# Nanobody substitutions at a tryptophan-bearing strand of a PilZ domain protein

A tryptophan, set in a β-strand between a cysteine and an isoleucine, was the most distinctive residue of the site examined here. The target was a PilZ domain-containing protein from *Parasphingorhabdus*, possibly represented by a single domain, and the binder was a 123-residue nanobody. All structures and binding effects described here were computed, and none was measured.

Target sequence: MMQRQFKRGDHRVSTRSGVEILSEVREPGFGRVEAMIIDLSLTGFRMRCMTRLSGEKHIFMTLPSFAAIESRICWIESDYYGCEFVHGLHPAVFDHIVSRYPTLKVTGG

Starting nanobody: QVQLQESGGGLVQAGGSLRVSCAASGRPLSTYSVAWFRQAPGKEREFLAAMAWSGRTHYGDSVRGRFTISRDYAKNSVDLQLDGLRPEDTAVYYCAAHSRSYIALYAELYAYWGQGTQVTVSS

Here is the predicted structure of the unmutated complex.
Amino acid sequence: MMQRQFKRGDHRVSTRSGVEILSEVREPGFGRVEAMIIDLSLTGFRMRCMTRLSGEKHIFMTLPSFAAIESRICWIESDYYGCEFVHGLHPAVFDHIVSRYPTLKVTGG
Amino acid sequence: QVQLQESGGGLVQAGGSLRVSCAASGRPLSTYSVAWFRQAPGKEREFLAAMAWSGRTHYGDSVRGRFTISRDYAKNSVDLQLDGLRPEDTAVYYCAAHSRSYIALYAELYAYWGQGTQVTVSS
Repeated sequence: MMQRQFKRGDHRVSTRSGVEILSEVREPGFGRVEAMIIDLSLTGFRMRCMTRLSGEKHIFMTLPSFAAIESRICWIESDYYGCEFVHGLHPAVFDHIVSRYPTLKVTGG
Repeated sequence: QVQLQESGGGLVQAGGSLRVSCAASGRPLSTYSVAWFRQAPGKEREFLAAMAWSGRTHYGDSVRGRFTISRDYAKNSVDLQLDGLRPEDTAVYYCAAHSRSYIALYAELYAYWGQGTQVTVSS
């Protein structure tokens, strides 16, 4: 599969760039680490994580007040990780996240 | 545009070492992110190691500490040193590249591939 990119849609109302949301990421065998979620779409997210993640196993990303979301790391650049949701994200769950975190950058789908 | 060719495969005893090399023609490999994958018969391709064009490296858990990726600008190659080899490391080793600055962890994200070099580890 081609690597998924977080892109602005033609009709999307942009959130503020650079706003990051502190989350928790668990990689099985490595415990839980903090990561900053940079942007989000229906299919995935981009995060900055100062702890090196291997990406061999699915990760579980947890935004505060939300259940953990099974994800996988698709690409790595420096301390940035491009991730996709393994099972996708139900639009209602996506809308709830955006409502709870109105400053989070949202990319089109 | 870039053409990749692996070399350095062969037969080696368990516990031994081997160096596989990915030489490129057409373009400098320093302008690509390069990864090594392997595939044993009946298995999916497995990510081993990669080097972004910046020189930053990343290793899969199964090979971290045993394999070392490096770049040779004079030979226009990206090499993988295979140490502490085990029979389970027997596979065809593939070099792959893409023109983006990031390291991709899935084979489908790489545009250019070599033909592979066989590594066989006897007990």

Residues are numbered sequentially along each chain, without an antibody numbering scheme. In the starting model, the binder's CDR3 lay along the target strand from R72 to E77, which included the tryptophan, W75. CDR2 and the framework met the target loop around S54. Each variant was built on and compared with the baseline, meaning the best design up to that point.

## 1. Y102→F

The binder's Y102, in CDR3, rested against the target's W75 and E77. Introducing Y102→F left the predicted affinity about the same, and the starting design remained the baseline. Phenylalanine lay against the same residues, which suggested that the aromatic ring provided the contact and the hydroxyl added little.

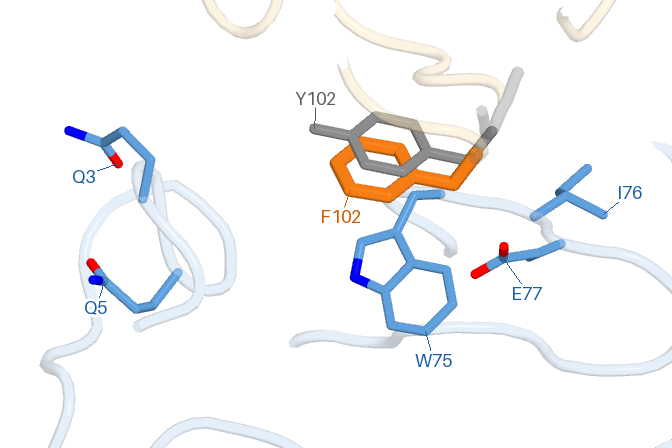
Y102→F beside the target's W75, I76 and E77, with the old side chain in gray, the new one in orange and target residues in blue. Each close-up shows one of several predicted models, with close polar atoms joined by dashes; some don't hold up in repeat predictions, and the text doesn't count them.

## 2. S101→R and L105→I

In CDR3, S101 hydrogen-bonded to the target's E77. The binder's L105 nestled against the target's G55, I73 and I76 and formed a backbone hydrogen bond with C74.

Binding was evaluated for S101→R with L105→I, and the pair was predicted to weaken it. The variant could not be placed reliably on the target and was discarded. Arginine might have been too long to replace a short hydrogen bond, despite its complementary charge, or isoleucine's branch near the backbone might have spoiled the leucine's fit.

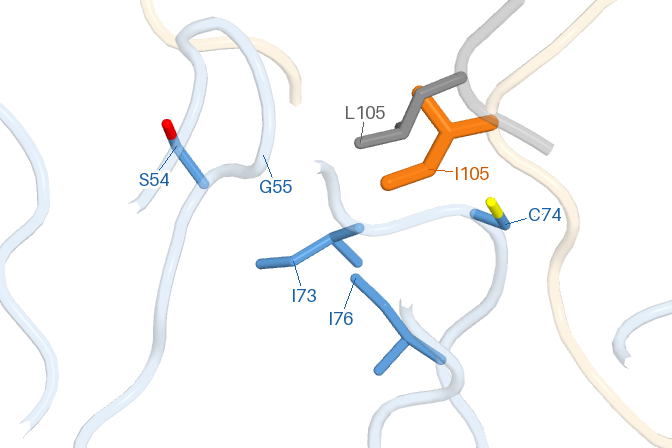
L105→I among the target's G55, I73, C74 and I76.

## 3. Y59→R, S101→A and I103→H

The binder's Y59, in CDR2, had no lasting contact with the target. S101 bonded to the target's E77, and the backbone of the binder's I103 paired with that of the target's I76.

Together, Y59→R, S101→A and I103→H appeared to hurt predicted binding and were not retained. No dependable model of the complex emerged. Alanine lacked the hydroxyl needed for the bond to E77, a plausible cost, but either of the other substitutions could also have been responsible.

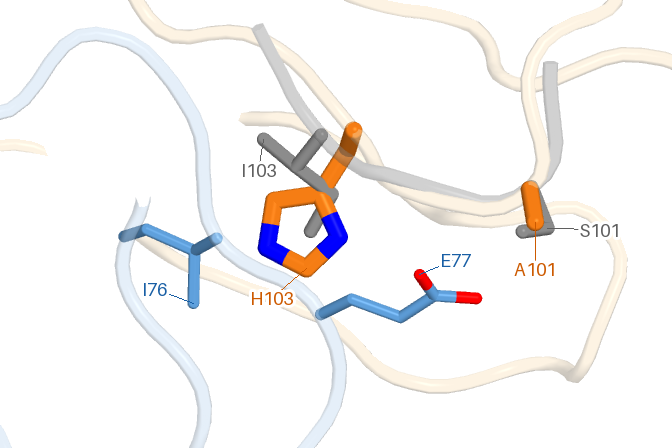
I103→H and S101→A near the target's I76 and E77, with the variant superimposed on the baseline pose.

## 4. A104→N and L109→Y

Both CDR3 residues made only glancing contact, A104 with the target's C74 and W75, and L109 with its M1 and C74. The combination of A104→N and L109→Y amounted to a loss for predicted binding, so the baseline stood.

The variant's position on the target was uncertain. Both replacements were larger and more polar, and might have crowded the loop where it met the strand. The faint original contacts offered no firmer explanation.

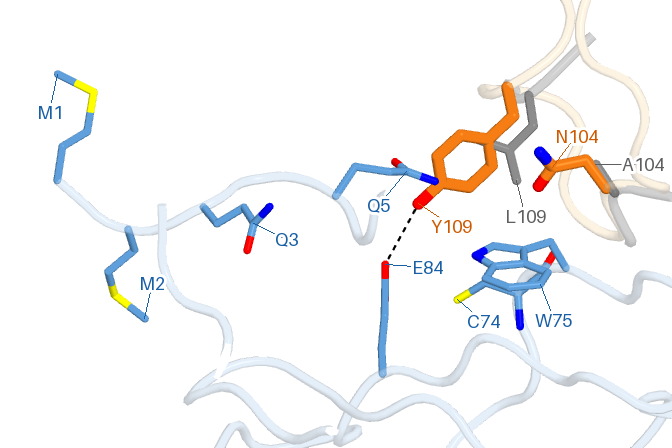
L109→Y and A104→N near the target's M1, C74, W75 and E84.

## 5. H58→Q, Y102→H and E108→M

H58, in CDR2, lay against the target's S54 and I76 and hydrogen-bonded to the S54 backbone. In CDR3, Y102 covered the target's W75 and E77, while E108 just grazed its M1.

The computed comparison placed H58→Q, Y102→H and E108→M below the baseline, and they were dropped. There was no trustworthy pose to inspect. Flexible glutamine might have fitted less well than the histidine ring at 58, and a smaller, more polar ring at 102 might have covered W75 poorly. The individual effects could not be separated.

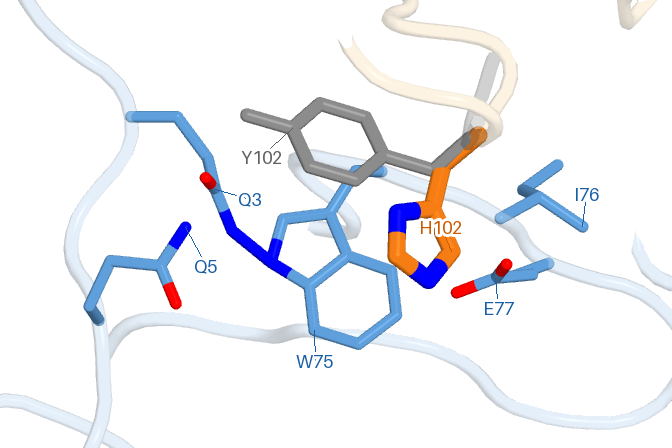
Y102→H near the target's W75, I76 and E77, with the variant overlaid on the baseline pose.

## 6. H58→I

Here the binder's H58, with its contacts to the target's S54 and I76, was replaced alone. Introducing H58→I lowered the predicted affinity, and histidine was kept.

The modelling did not settle on a convincing complex. Isoleucine could in principle have packed against I76, but its side chain could not hydrogen-bond. The position therefore seemed to need histidine's flat shape, its polarity or both.

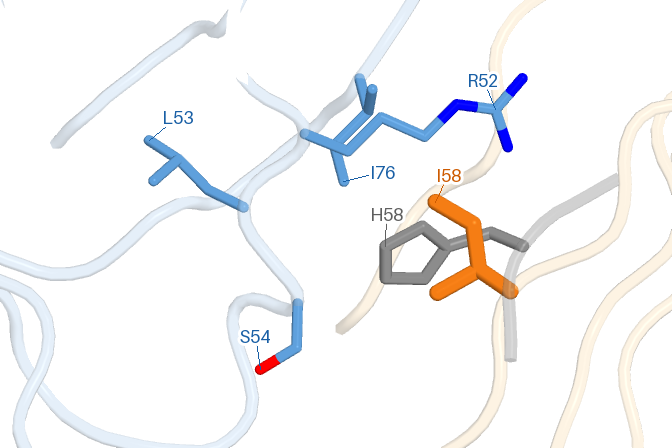
H58→I beside the target's R52, S54 and I76.

## 7. L109→K

The binder's L109 only brushed the target's M1 and C74. When L109→K was evaluated, it was predicted to impair binding and was set aside.

No reliable arrangement of the two proteins was found. So light a contact did not readily explain the loss. Leucine might have supported the CDR3 conformation or sheltered C74, roles to which a charged lysine would be less suited.

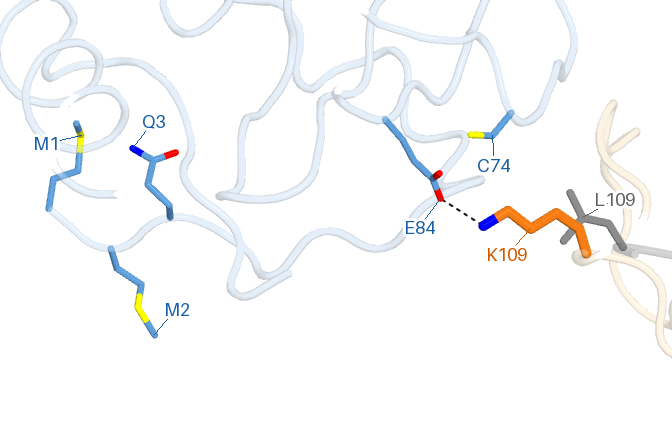
L109→K near the target's M1, C74 and E84.

## 8. L105→A

The side chain of the binder's L105 filled the space between the target's G55, I73 and I76, while its backbone bonded to C74. L105→A seemed to weaken binding in the prediction, and the baseline was unchanged.

The variant had no well-defined docking position. Alanine could still offer the backbone bond but could not fill the same space. Because the substitution was made alone, it implicated the leucine side chain as a hydrophobic anchor.

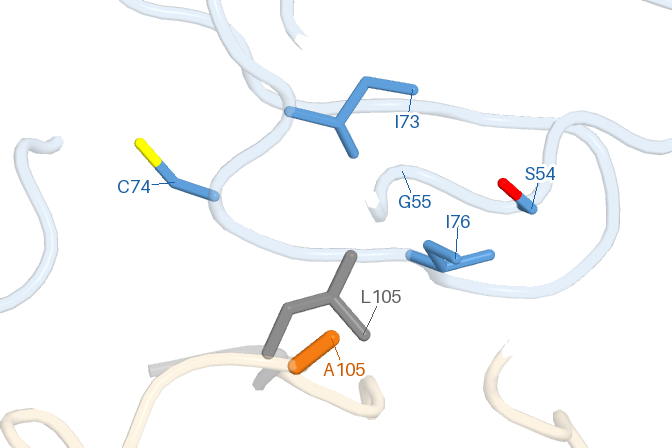
L105→A among the target's G55, I73, C74 and I76, with the variant superimposed on the baseline pose.

## 9. R100→L, L105→I and L109→S

Within CDR3, R100 had no persistent target contact, L105 lay against the target's G55, I73 and I76, and L109 skimmed its M1 and C74. Taken together, R100→L, L105→I and L109→S were a predicted loss for binding and went no further.

The bound geometry remained unresolved. The variant altered both leucines that had already proved sensitive to single substitutions, so either could have contributed, and the effect of R100→L was unknown.

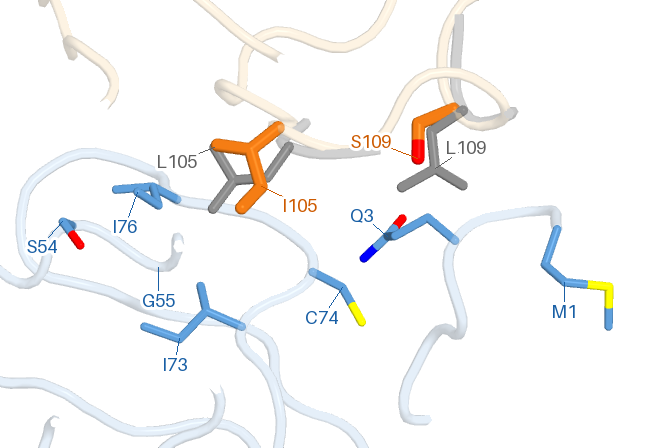
L105→I and L109→S near the target's M1, I73, C74 and I76, with the variant overlaid on the baseline pose.

## 10. A104→L and L105→I

The binder's A104 lightly touched the target's C74 and W75, next to L105 and its packing against G55, I73 and I76. The prediction put A104→L with L105→I below the baseline, and neither was adopted.

Again the complex could not be modelled with confidence. Added bulk at 104 might have obstructed backbone pairing with the target strand. L105→I had now appeared in three weaker variants, which cast suspicion on it, although it had not been tried alone.

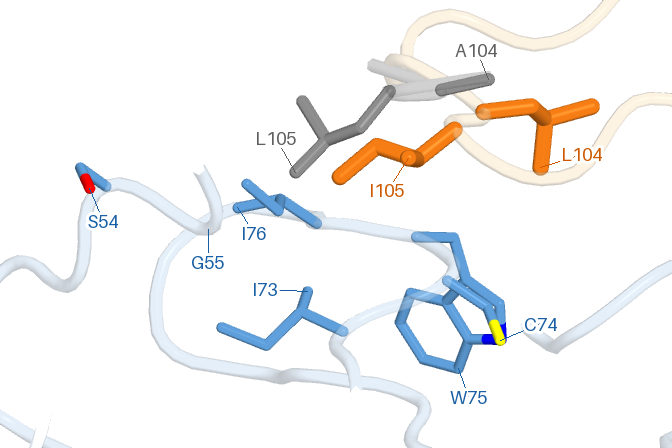
L105→I and A104→L near the target's I73, C74, W75 and I76.

## 11. S101→T, Y106→R and A111→D

In CDR3, S101 hydrogen-bonded to the target's E77, Y106 leaned on its R72 and C74, and A111 made no regular contact. Introducing S101→T, Y106→R and A111→D raised the predicted affinity, and this variant became the baseline.

T101 preserved the bond to E77. R106 still packed against R72 and C74, despite bringing a positive charge close to R72, and D111 stayed clear of the target. Elsewhere, the binder's D61 lost its packing against the target's E56. These contacts did not clearly explain the gain. Threonine might have stiffened the loop while keeping the hydroxyl, but no single substitution could be credited.

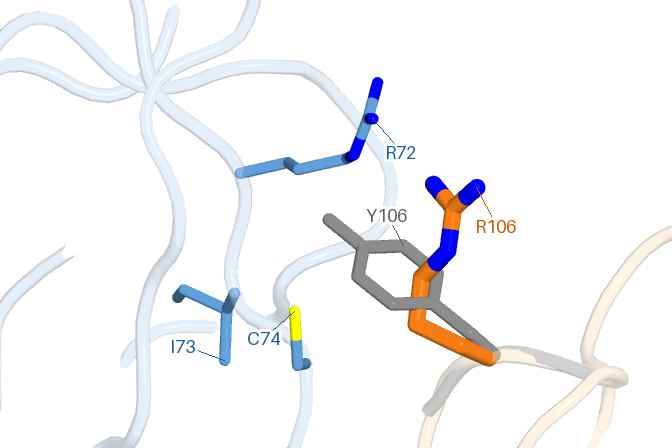
Y106→R beside the target's R72, I73 and C74, with the earlier binder superimposed on the variant's pose.

## 12. Y59→S

The binder's Y59 followed H58 in CDR2 but had no stable target contact of its own. On evaluation, Y59→S improved predicted binding and was carried into the baseline.

Serine made no steady contact either, so the benefit was presumably indirect. Removing the large ring might have let neighbouring binder residues settle more favourably against the target.

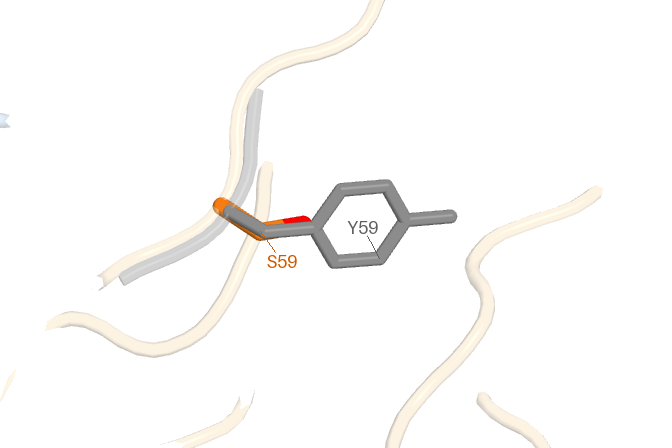
Y59→S, with no target residue near enough to be drawn.

## 13. Y102→F

The binder's Y102 still lay against the target's W75 and E77 in the updated baseline. Y102→F appeared neutral for predicted binding, and tyrosine was retained. Phenylalanine reproduced the packing, as it had in the starting design, reinforcing the inference that the hydroxyl was dispensable.

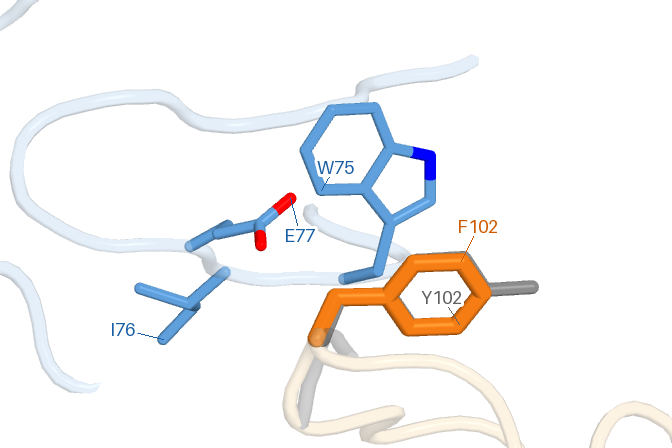
Y102→F next to the target's W75, I76 and E77.

## 14. W53→P and R106→Y

W53, in CDR2, did not consistently touch the target. The binder's R106 packed against the target's C74 and like-charged R72, and in this baseline also formed a salt bridge with its E84.

W53→P with R106→Y made little difference to predicted binding, so the baseline was kept. P53 did not engage the target, while Y106 preserved the packing and shed both the salt bridge and the like-charge pairing. Those electrostatic changes might have offset each other, although an effect of the proline could also have masked one at 106.

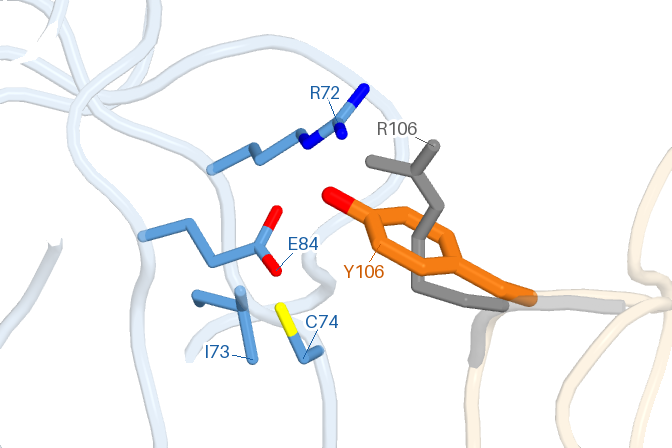
R106→Y near the target's R72, C74 and E84.

## 15. T31→D and W53→P

Neither T31, in CDR1, nor W53, in CDR2, had sustained contact with the target. The computed comparison placed T31→D with W53→P above the baseline, and both were carried forward.

The new residues also made no steady contact, leaving the gain unexplained by the interface. Proline might have restrained CDR2, or aspartate might have improved the binder's charge balance. The earlier neutral variant containing W53→P did not isolate either effect, because it had also changed position 106.

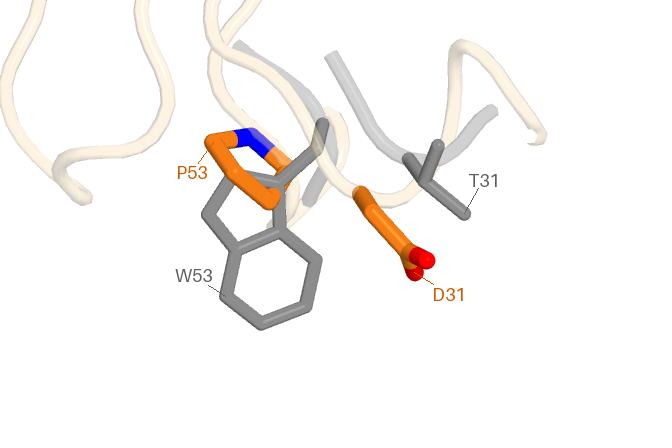
T31→D and W53→P, with no target residue close enough to be shown.

## 16. I103→M and L105→G

The binder's I103 and L105 formed backbone hydrogen bonds with the target's I76 and C74, respectively, and L105 also packed against G55, I73 and I76. Introducing I103→M and L105→G sharply lowered the predicted affinity, and the variant was rejected.

The binder adopted a different pose. M103 lay on W75 and bonded through its backbone to C74 and I76, while G105 made a backbone bond to I76 and had no side chain to pack. Loss of the leucine anchor probably let the loop shift, consistent with the L105→A result, though methionine might have contributed.

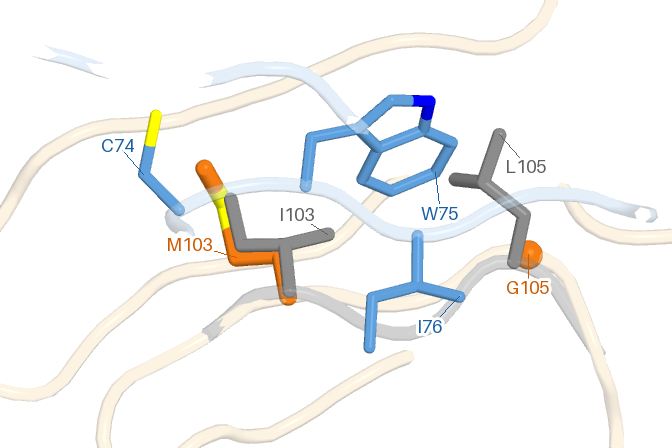
L105→G and I103→M along the target's C74, W75 and I76, with the earlier binder superimposed on the variant's pose.

## 17. H58→R

The binder's H58 now packed against the target's R52, S54 and I76, and hydrogen-bonded to R52 and the S54 backbone. When evaluated, H58→R caused a large drop in predicted binding and was not kept.

R58 packed against R52 and I76 and bonded to the backbone of L53 and S54. However, it lost the hydrogen bond to R52 and placed a positive charge beside it. The binder's R64 also came near R52, while its R56 moved away. In the framework, D61 lost its packing on the target's F30, and S62 lost a hydrogen bond to its E56. Repulsion and extra length probably disturbed this side of the interface. As with isoleucine, a compact polar ring seemed to fit better.

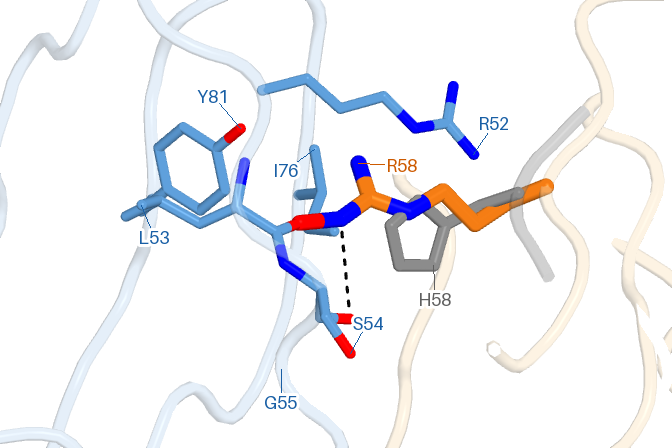
H58→R among the target's R52, L53, S54 and I76.

## The final design

The best design was variant 15, which carried T31→D, W53→P, Y59→S, S101→T, Y106→R and A111→D. It was predicted to bind far better than the starting nanobody, and its interface was modelled with confidence.

Final nanobody: QVQLQESGGGLVQAGGSLRVSCAASGRPLSDYSVAWFRQAPGKEREFLAAMAPSGRTHSGDSVRGRFTISRDYAKNSVDLQLDGLRPEDTAVYYCAAHSRTYIALRAELYDYWGQGTQVTVSS

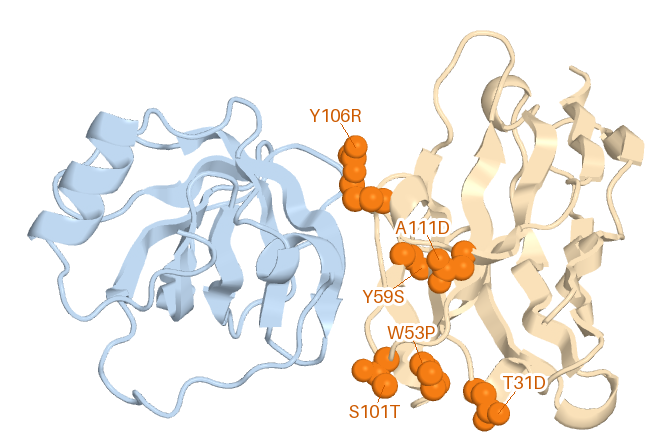
The final complex, with the target in pale blue, the binder in pale orange and the side chains that differ from the start as orange spheres.

## What the predictions favoured at this site

The predictions favoured a CDR3 paired with the target strand, through backbone bonds from the binder's I103 to I76 and from its L105 to C74. Leucine was preferred at 105, filling the space by the target's G55, I73 and I76. Binder position 101 suited a small hydroxyl side chain directed at E77, and 102 accepted tyrosine or phenylalanine against W75. Arginine and tyrosine both packed against R72 and C74 from position 106, while leucine was preferred to lysine at 109, beside C74.

At the target's R52–E56 loop, the models favoured histidine at binder position 58, accompanied by hydrogen bonds from the framework residues D61 and S62. Outside the direct contacts, they preferred serine to tyrosine at 59 and aspartate at 31 together with proline at 53.

The clearest changes to avoid were shrinking L105, replacing H58 with isoleucine or arginine, and placing lysine at 109. Isoleucine at 105, larger residues at 104 and loss of the hydroxyl at 101 were also suspect, although their predicted costs appeared only in combination with other substitutions.